Scientist: The target is a prophage protein from Enterobacteriaceae: MIVPVDAERDEQGYWTHPALSGSGCESAADFHDWLSSQGLQCFVMCMCDEAPELFSVRSGGEEPDARDWMPEPPDDDGWFLGSVHDTRYGPACYWLRHIRTG

The starting nanobody, numbered sequentially along its chain, is: QVQLQESGGGLVQPGGSLRLSCAASGFTFIDYRMSWVRQAPGEGREWVSFILPPTGAAYYADSVKGRFTIARDNVKNTLYLLMDSLKSDDTAVYYCAKSDHGLLKKPKIYWGQGTQVTVSS

Predicted structure:
């Protein structure tokens, strides 16, 4: 059973949960299959939508990264951080939660 | 293999215009975020502009907003930078860049050879 882990984000603000980094996922299809195999659901947040003022060209610097972005989980209980990683649309944050069976 | 080849640089007077081109090959161009980055003599690299795939939003450094326009032609696999109202501060080597990111990958940036833009009176 996958549990929350404190994120030690790198200098660019990126991090991936150890269980996900050890999974061998490389594609969106791999990730979807991995979620199903672990009984997890995912909520995706994009930095360009959630913190548009942070998603900009930095003066004198490199392209935008996630270093200043502090994403908050969805309002519902049970969400834990799965990753903060760059995408072709900029940084994104994946929130994970165990699917409840009732 | 990823290849990026810039062209269109040159010598221009202040207030002039130039169009830079970057011919891209070795990857599926339409799927990637593309950037222009410049480096003036003795300075670090400065991100000038980037454009999201496929024909998405464009972003600009404050120093070039209103003067420069980034564009992409996904049929010709070519990235453009249209530069108007050029100033001496715009003098630099301009590089085309492709960002290669993924769920479990460290970011990797591929660079072209650069094209020189010189703005002098």
């Amino acid at each position: 059973m996958i549990v929350p882990v404190d994120a030690e984000r790198d200098e660019q603000g990126y991090w991936t949960h150890p269980a996900l980094s050890g999974s061998g996922c490389e594609s969106a299809a791999d990730f979807h299959d991995w979620l199903s195999s672990q009984g997890l659901q995912c909520f995706v947040m994009c930095m360009c939508d959630e913190a548009p003022e942070l998603f900009s060209v930095r003066s004198g610097g490199e392209e935008p990264d996630a270093r200043d972005w502090m994403p908050e989980p969805p309002d519902d209980d049970g969400w834990f951080l799965g990753s903060v990683h760059d995408t072709r649309y900029g940084p994104a944050c994946y929130w994970l939660r165990h699917i409840r069976t009732g | 293999q990823v290849q990026l080849q810039e062209s269109g640089g040159g010598l221009v007077q202040p207030g002039g215009s130039l169009r830079l081109s970057c011919a891209a090959s070795g990857f599926t161009f339409i799927d990637y975020r593309m950037s222009w980055v410049r480096q003036a003599p003795g300075e670090g690299r400065e991100w000038v502009s980037f454009i999201l795939p496929p024909t998405g939003a464009a972003y600009y450094a404050d120093s070039v907003k209103g003067r420069f326009t980034i564009a992409r032609d996904n049929v010709k696999n070519t990235l453009y930078l249209l530069m108007d109202s050029l100033k001496s501060d715009d003098t630099a080597v301009y590089y085309c860049a492709k960002s290669d990111h993924g769920l479990l990958k460290k970011p990797k940036i591929y660079w072209g050879q650069g094209t020189q833009v010189t703005v002098s009176s």

Colleague: All the structures and binding effects we discuss are computed, not measured.

Scientist: The first step is D31Q, in the binder's CDR1. What happens?

Colleague: Predicted binding is essentially unchanged, so the starting sequence remains the working design. Asp31 forms a salt bridge with target Arg88, whereas neutral Gln31 only grazes it. That charge pair seems to contribute little.

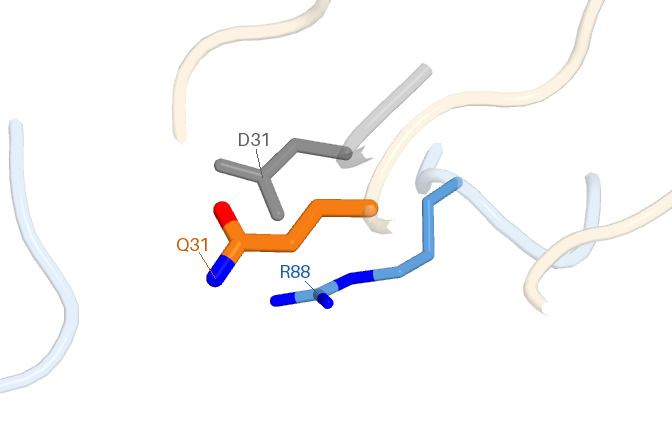
D31Q beside target Arg88, with the old side chain gray, the new one orange and the target blue. Throughout, dashed lines are the polar contacts of just the one model drawn; the text follows the consensus of the predictions, so the two can differ.

Scientist: What about P54F+D100E+L104F, across CDR2 and CDR3?

Colleague: It is predicted to boost binding and becomes the working design. Leu104 lies against target Thr16, Leu20, Ser21 and Cys25. Phe104 keeps Thr16 and Leu20 and trades the others for Phe31, Ser83, His85 and Tyr94, a largely aromatic patch that plausibly suits a ring. Phe54 only brushes target Tyr89, and position 100 makes no lasting contact either way. Meanwhile, binder Asp31 swaps its salt bridge to target Arg88 for a backbone hydrogen bond, and His101 gains a hydrogen bond to target Thr87's backbone. No single mutation can take the credit.

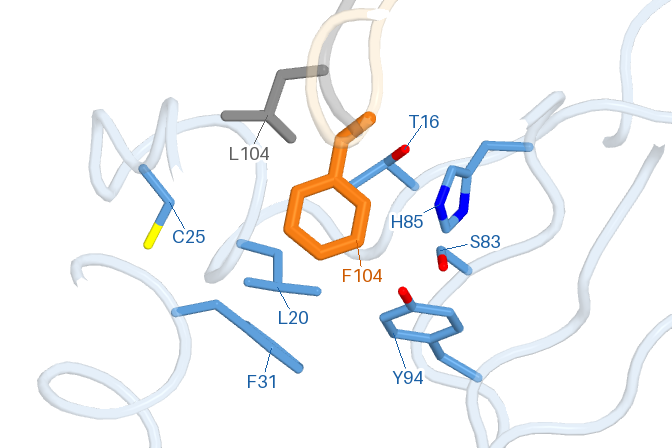
L104F among target Thr16, Leu20, Phe31, His85 and Tyr94.

Scientist: And D31E+K106L, in CDR1 and CDR3?

Colleague: The pair is predicted to stabilize the complex and is carried forward. Glu31 keeps the backbone hydrogen bond to target Arg88, neither residue at 106 has a steady partner here, and Phe104 loses target Thr16. These contacts don't explain the gain.

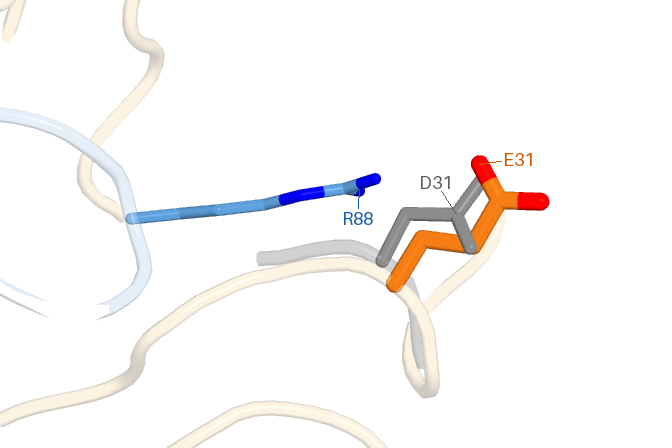
D31E near target Arg88.

Scientist: How does T28P+F104L+L106P fare, in the same loops?

Colleague: It is less likely to bind, by the model, and is dropped. Leu104 holds target Leu20 and His85 but gives up Phe31, Ser83 and Tyr94, while neighboring Leu103 picks up target Cys25 and Glu26. Losing the ring may be the cost, though the prolines, at positions that make no steady contact, could also distort their loops.

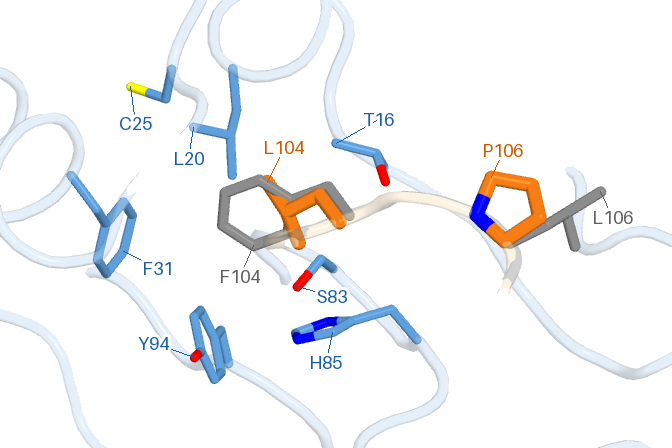
F104L and L106P with target Leu20, Phe31, Ser83, His85 and Tyr94.

Scientist: What does H101W do in CDR3?

Colleague: It is predicted to diminish binding sharply, so histidine stays. His101 nestles along target Asp86, Thr87 and Arg88, hydrogen bonding to Asp86 and the nearby backbone. Trp101 still rests against Thr87 and Arg88 but makes none of those bonds. The site appears to need a compact polar ring more than extra surface.

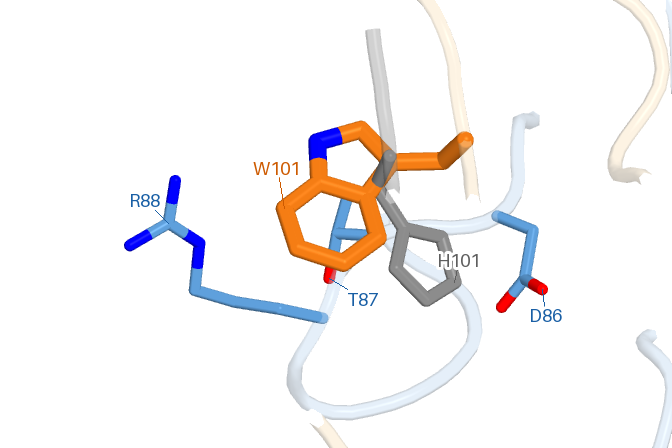
H101W beside target Asp86, Thr87 and Arg88.

Scientist: Next is R33Q+F104Y, in CDR1 and CDR3.

Colleague: That is predicted to destabilize the complex greatly and is set aside. The variant cannot be placed reliably, so its contacts are unknown. Arg33 forms salt bridges with target Glu63 and Asp86, which neutral glutamine cannot reproduce, and Tyr104 would bring a hydroxyl into the aromatic patch. Either could be responsible.

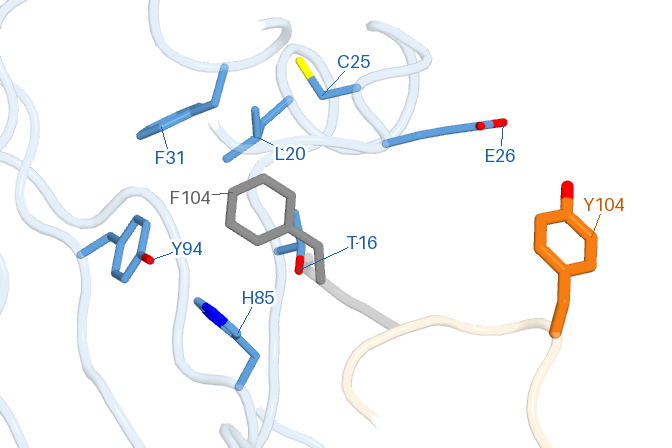
F104Y laid onto the earlier design's pose, near target Leu20, Phe31, His85 and Tyr94.

Scientist: And S35R, in CDR1?

Colleague: By the model, it is far less likely to bind, and Ser35 remains. Serine just reaches target Glu63, and with arginine no dependable arrangement emerges. Despite the complementary charge, there may be no room for so long a side chain.

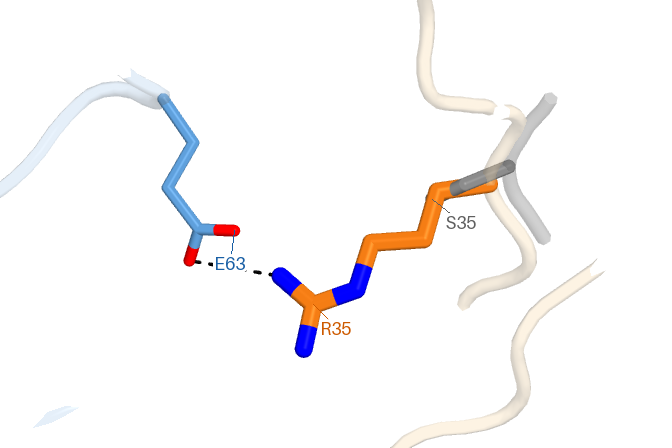
S35R near target Glu63.

Scientist: What comes of E31W+P53Y, in CDR1 and CDR2?

Colleague: Predicted binding is greatly diminished, so neither is kept. In the working design, Glu31 makes its backbone hydrogen bond to target Arg88, and Pro53 fits against target Arg88 and Tyr89. The variant's placement is uncertain, but the large rings may crowd this target loop.

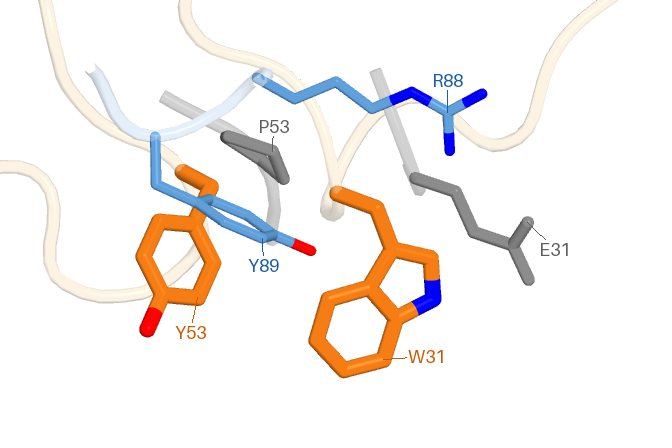
P53Y and E31W beside target Arg88 and Tyr89.

Scientist: How about E31W+H101D?

Colleague: This step is predicted to destabilize the complex severely and is discarded. Trp31 merely skims target Arg88, without the backbone bond. Asp101 gains a salt bridge to Arg88 but loses histidine's bonds to target Asp86 and Thr87, and binder Leu52 parts from target Tyr89. A carboxylate near Asp86 may be repelled, though the mutations aren't separated here.

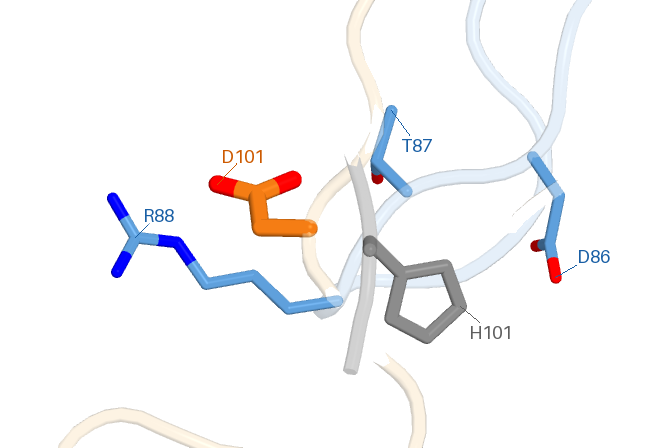
H101D with target Asp86, Thr87 and Arg88.

Scientist: And S99Y+P107G, both in CDR3?

Colleague: They are predicted to diminish binding, so the working design stands. Tyr99 turns serine's faint contact with target Glu63 into packing and a hydrogen bond, while Gly107 loses proline's light touch on target Asp86. Binder His101 also lets go of Asp86, and Phe104 of target Ser83. Added bulk or flexibility may be shifting the loop.

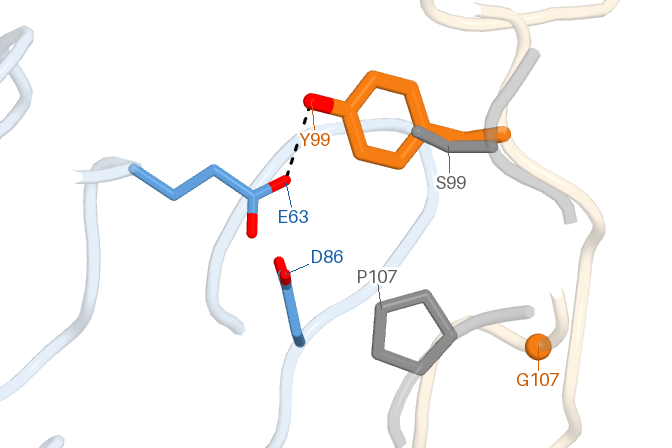
S99Y and P107G near target Glu63 and Asp86.

Scientist: What about R33Q+S99T+P107L, in CDR1 and CDR3?

Colleague: The model finds it much less likely to bind, and it is not adopted. Its position on the target is unresolved. Ser99 and Pro107 make only marginal contacts, so losing Arg33's salt bridges is the natural suspect, although this step doesn't isolate it.

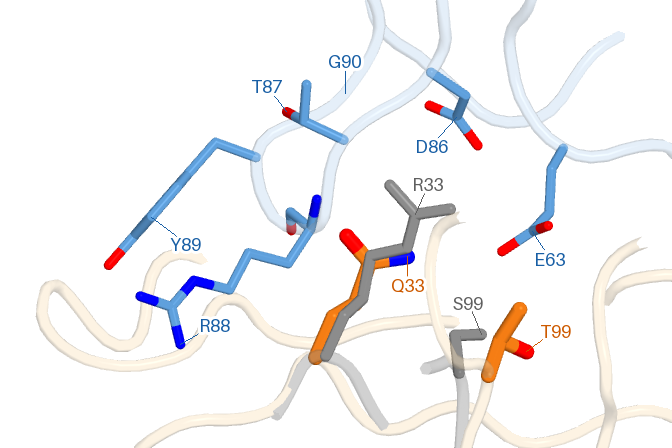
R33Q and S99T laid onto the earlier design's pose, near target Glu63, Asp86 and Thr87.

Scientist: What does F29V do in CDR1?

Colleague: It is predicted to boost binding and joins the working design. Neither phenylalanine nor valine has a lasting target contact, so the interface offers no explanation. An effect on the loop's own shape is possible.

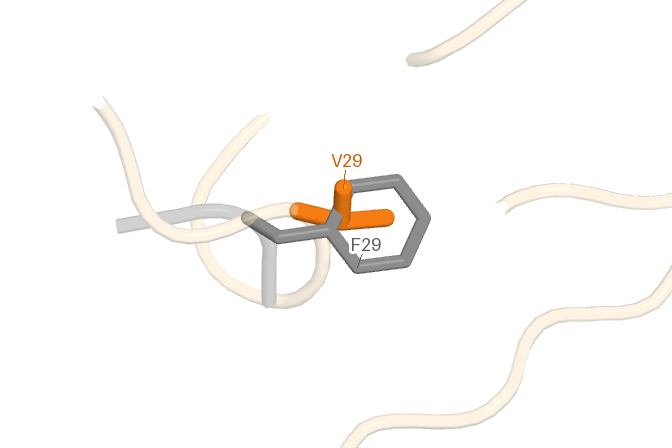
F29V, with no target residue close enough to be drawn.

Scientist: Then E31A+L52I+F54R, in CDR1 and CDR2?

Colleague: Strong destabilization is predicted, and all three are dropped. No trustworthy pose shows what replaces Glu31's bond to target Arg88 or Leu52's contacts with target Phe55 and Tyr89. Isoleucine's different branching might fit those rings poorly, and Arg54 would put positive charge near Arg88, which binder Phe54 brushes.

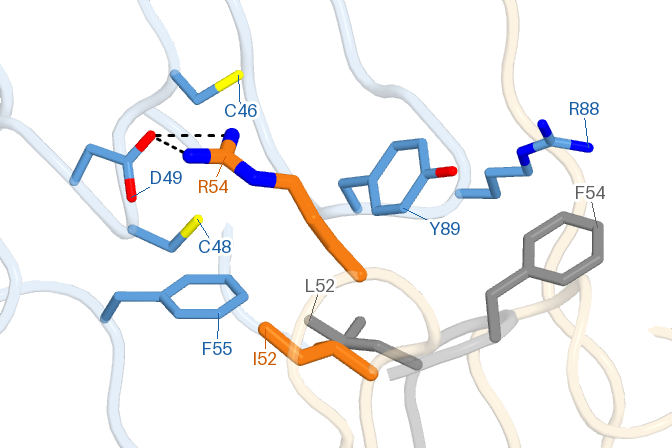
L52I and F54R with target Asp49, Phe55, Arg88 and Tyr89.

Scientist: How does S99H+H101D fare in CDR3?

Colleague: It is predicted to diminish binding steeply and is left behind. His99 hydrogen bonds to target Glu63, which serine only grazes. Asp101 forms a salt bridge with target Arg88 and bonds to its backbone, but the links to target Asp86 and Thr87 disappear again. The new polar contacts apparently don't compensate.

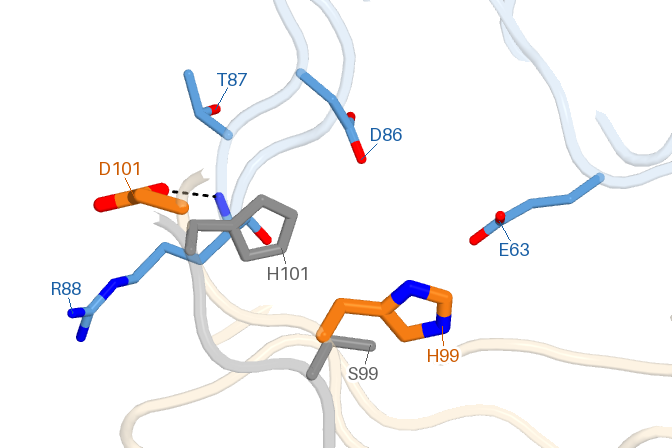
H101D and S99H beside target Glu63, Asp86, Thr87 and Arg88.

Scientist: And F50V, in CDR2?

Colleague: Binding becomes far less likely, by the model, so Phe50 stays. Its ring sits against target Phe55, Val57 and Pro64, whereas valine scarcely reaches Val57, Glu63 and Pro64. Binder Ala61 also loses Val57. Despite added CDR3 contacts, the shorter side chain probably leaves this hydrophobic patch underfilled.

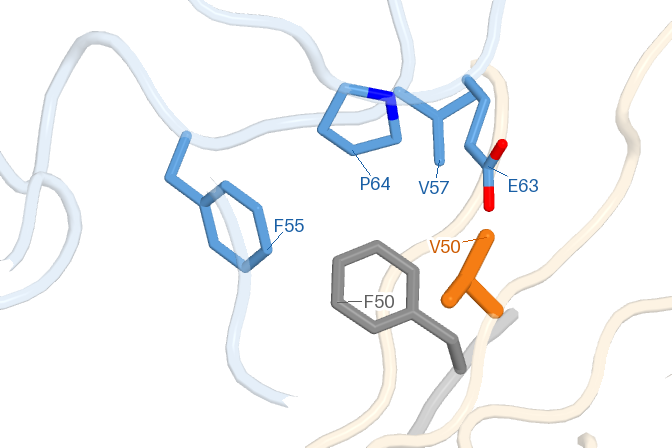
F50V among target Phe55, Val57, Glu63 and Pro64.

Scientist: What of R33N+P53Q+L106Y, one in each CDR?

Colleague: The combination is predicted to destabilize the complex heavily and is rejected. The new contacts can't be read with confidence. Asn33 lacks arginine's charge and reach, Gln53 replaces the proline lying against target Arg88 and Tyr89, and Tyr106 replaces a leucine that now rests on target Tyr14. Any of these could contribute.

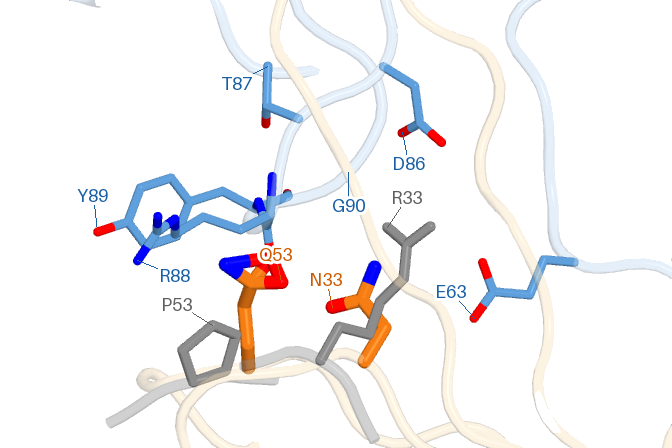
R33N and P53Q near target Glu63, Asp86, Arg88 and Tyr89.

Scientist: And H101Y+F104L+L106K, all in CDR3?

Colleague: It is much less likely to bind, by the model, and the working design is unchanged. No reliable complex emerges. The mutations plausibly disturb His101's hydrogen bonds, Phe104's aromatic contacts and Leu106's hold on target Tyr14 together.

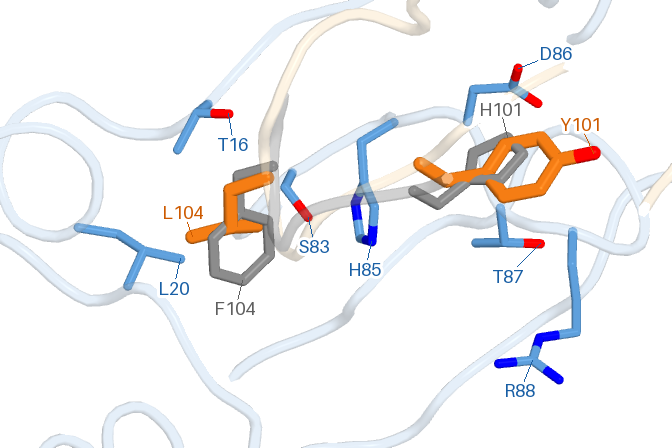
F104L and H101Y with target Leu20, His85, Asp86, Thr87 and Arg88.

Scientist: Which design comes out best overall?

Colleague: The one carrying F29V+D31E+P54F+D100E+L104F+K106L, which the model finds far more likely to bind than the start, with moderate confidence in its interface. Its sequence is: QVQLQESGGGLVQPGGSLRLSCAASGFTVIEYRMSWVRQAPGEGREWVSFILPFTGAAYYADSVKGRFTIARDNVKNTLYLLMDSLKSDDTAVYYCAKSEHGLFKLPKIYWGQGTQVTVSS

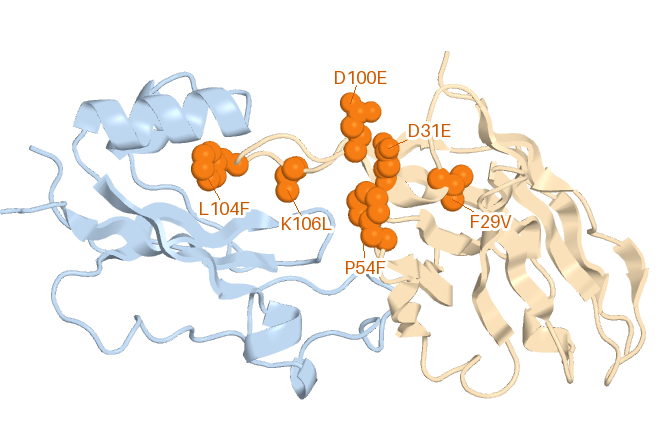
The final complex, with the target pale blue, the binder pale orange and side chains that differ from the start as orange spheres.

Scientist: So what does this target want from a binder?

Colleague: The predictions favor a polar center between hydrophobic patches. In the center, binder Arg33 supplies a long, positive side chain for target Glu63 and Asp86, and His101 a compact ring that hydrogen bonds to Asp86 and Thr87's backbone. Aromatic Phe50 covers target Phe55, Val57 and Pro64, while Phe104 meets target Leu20, Phe31, His85 and Tyr94. Single mutations support Phe50 and His101; the case for Arg33 and Phe104 rests on combinations.

Around them, the favored design keeps nonpolar Leu52 and Pro53 against target Tyr89, Tyr59 against target Phe55, Leu106 against target Tyr14, and Trp47's backbone bonded to target Gly61. Away from the interface, valine is preferred to phenylalanine at binder position 29. The predictions argue against shrinking binder position 50 or putting arginine at 35 or tryptophan at 101 and, less directly, against neutralizing 33 or trading His101's hydrogen bonds for a new salt bridge.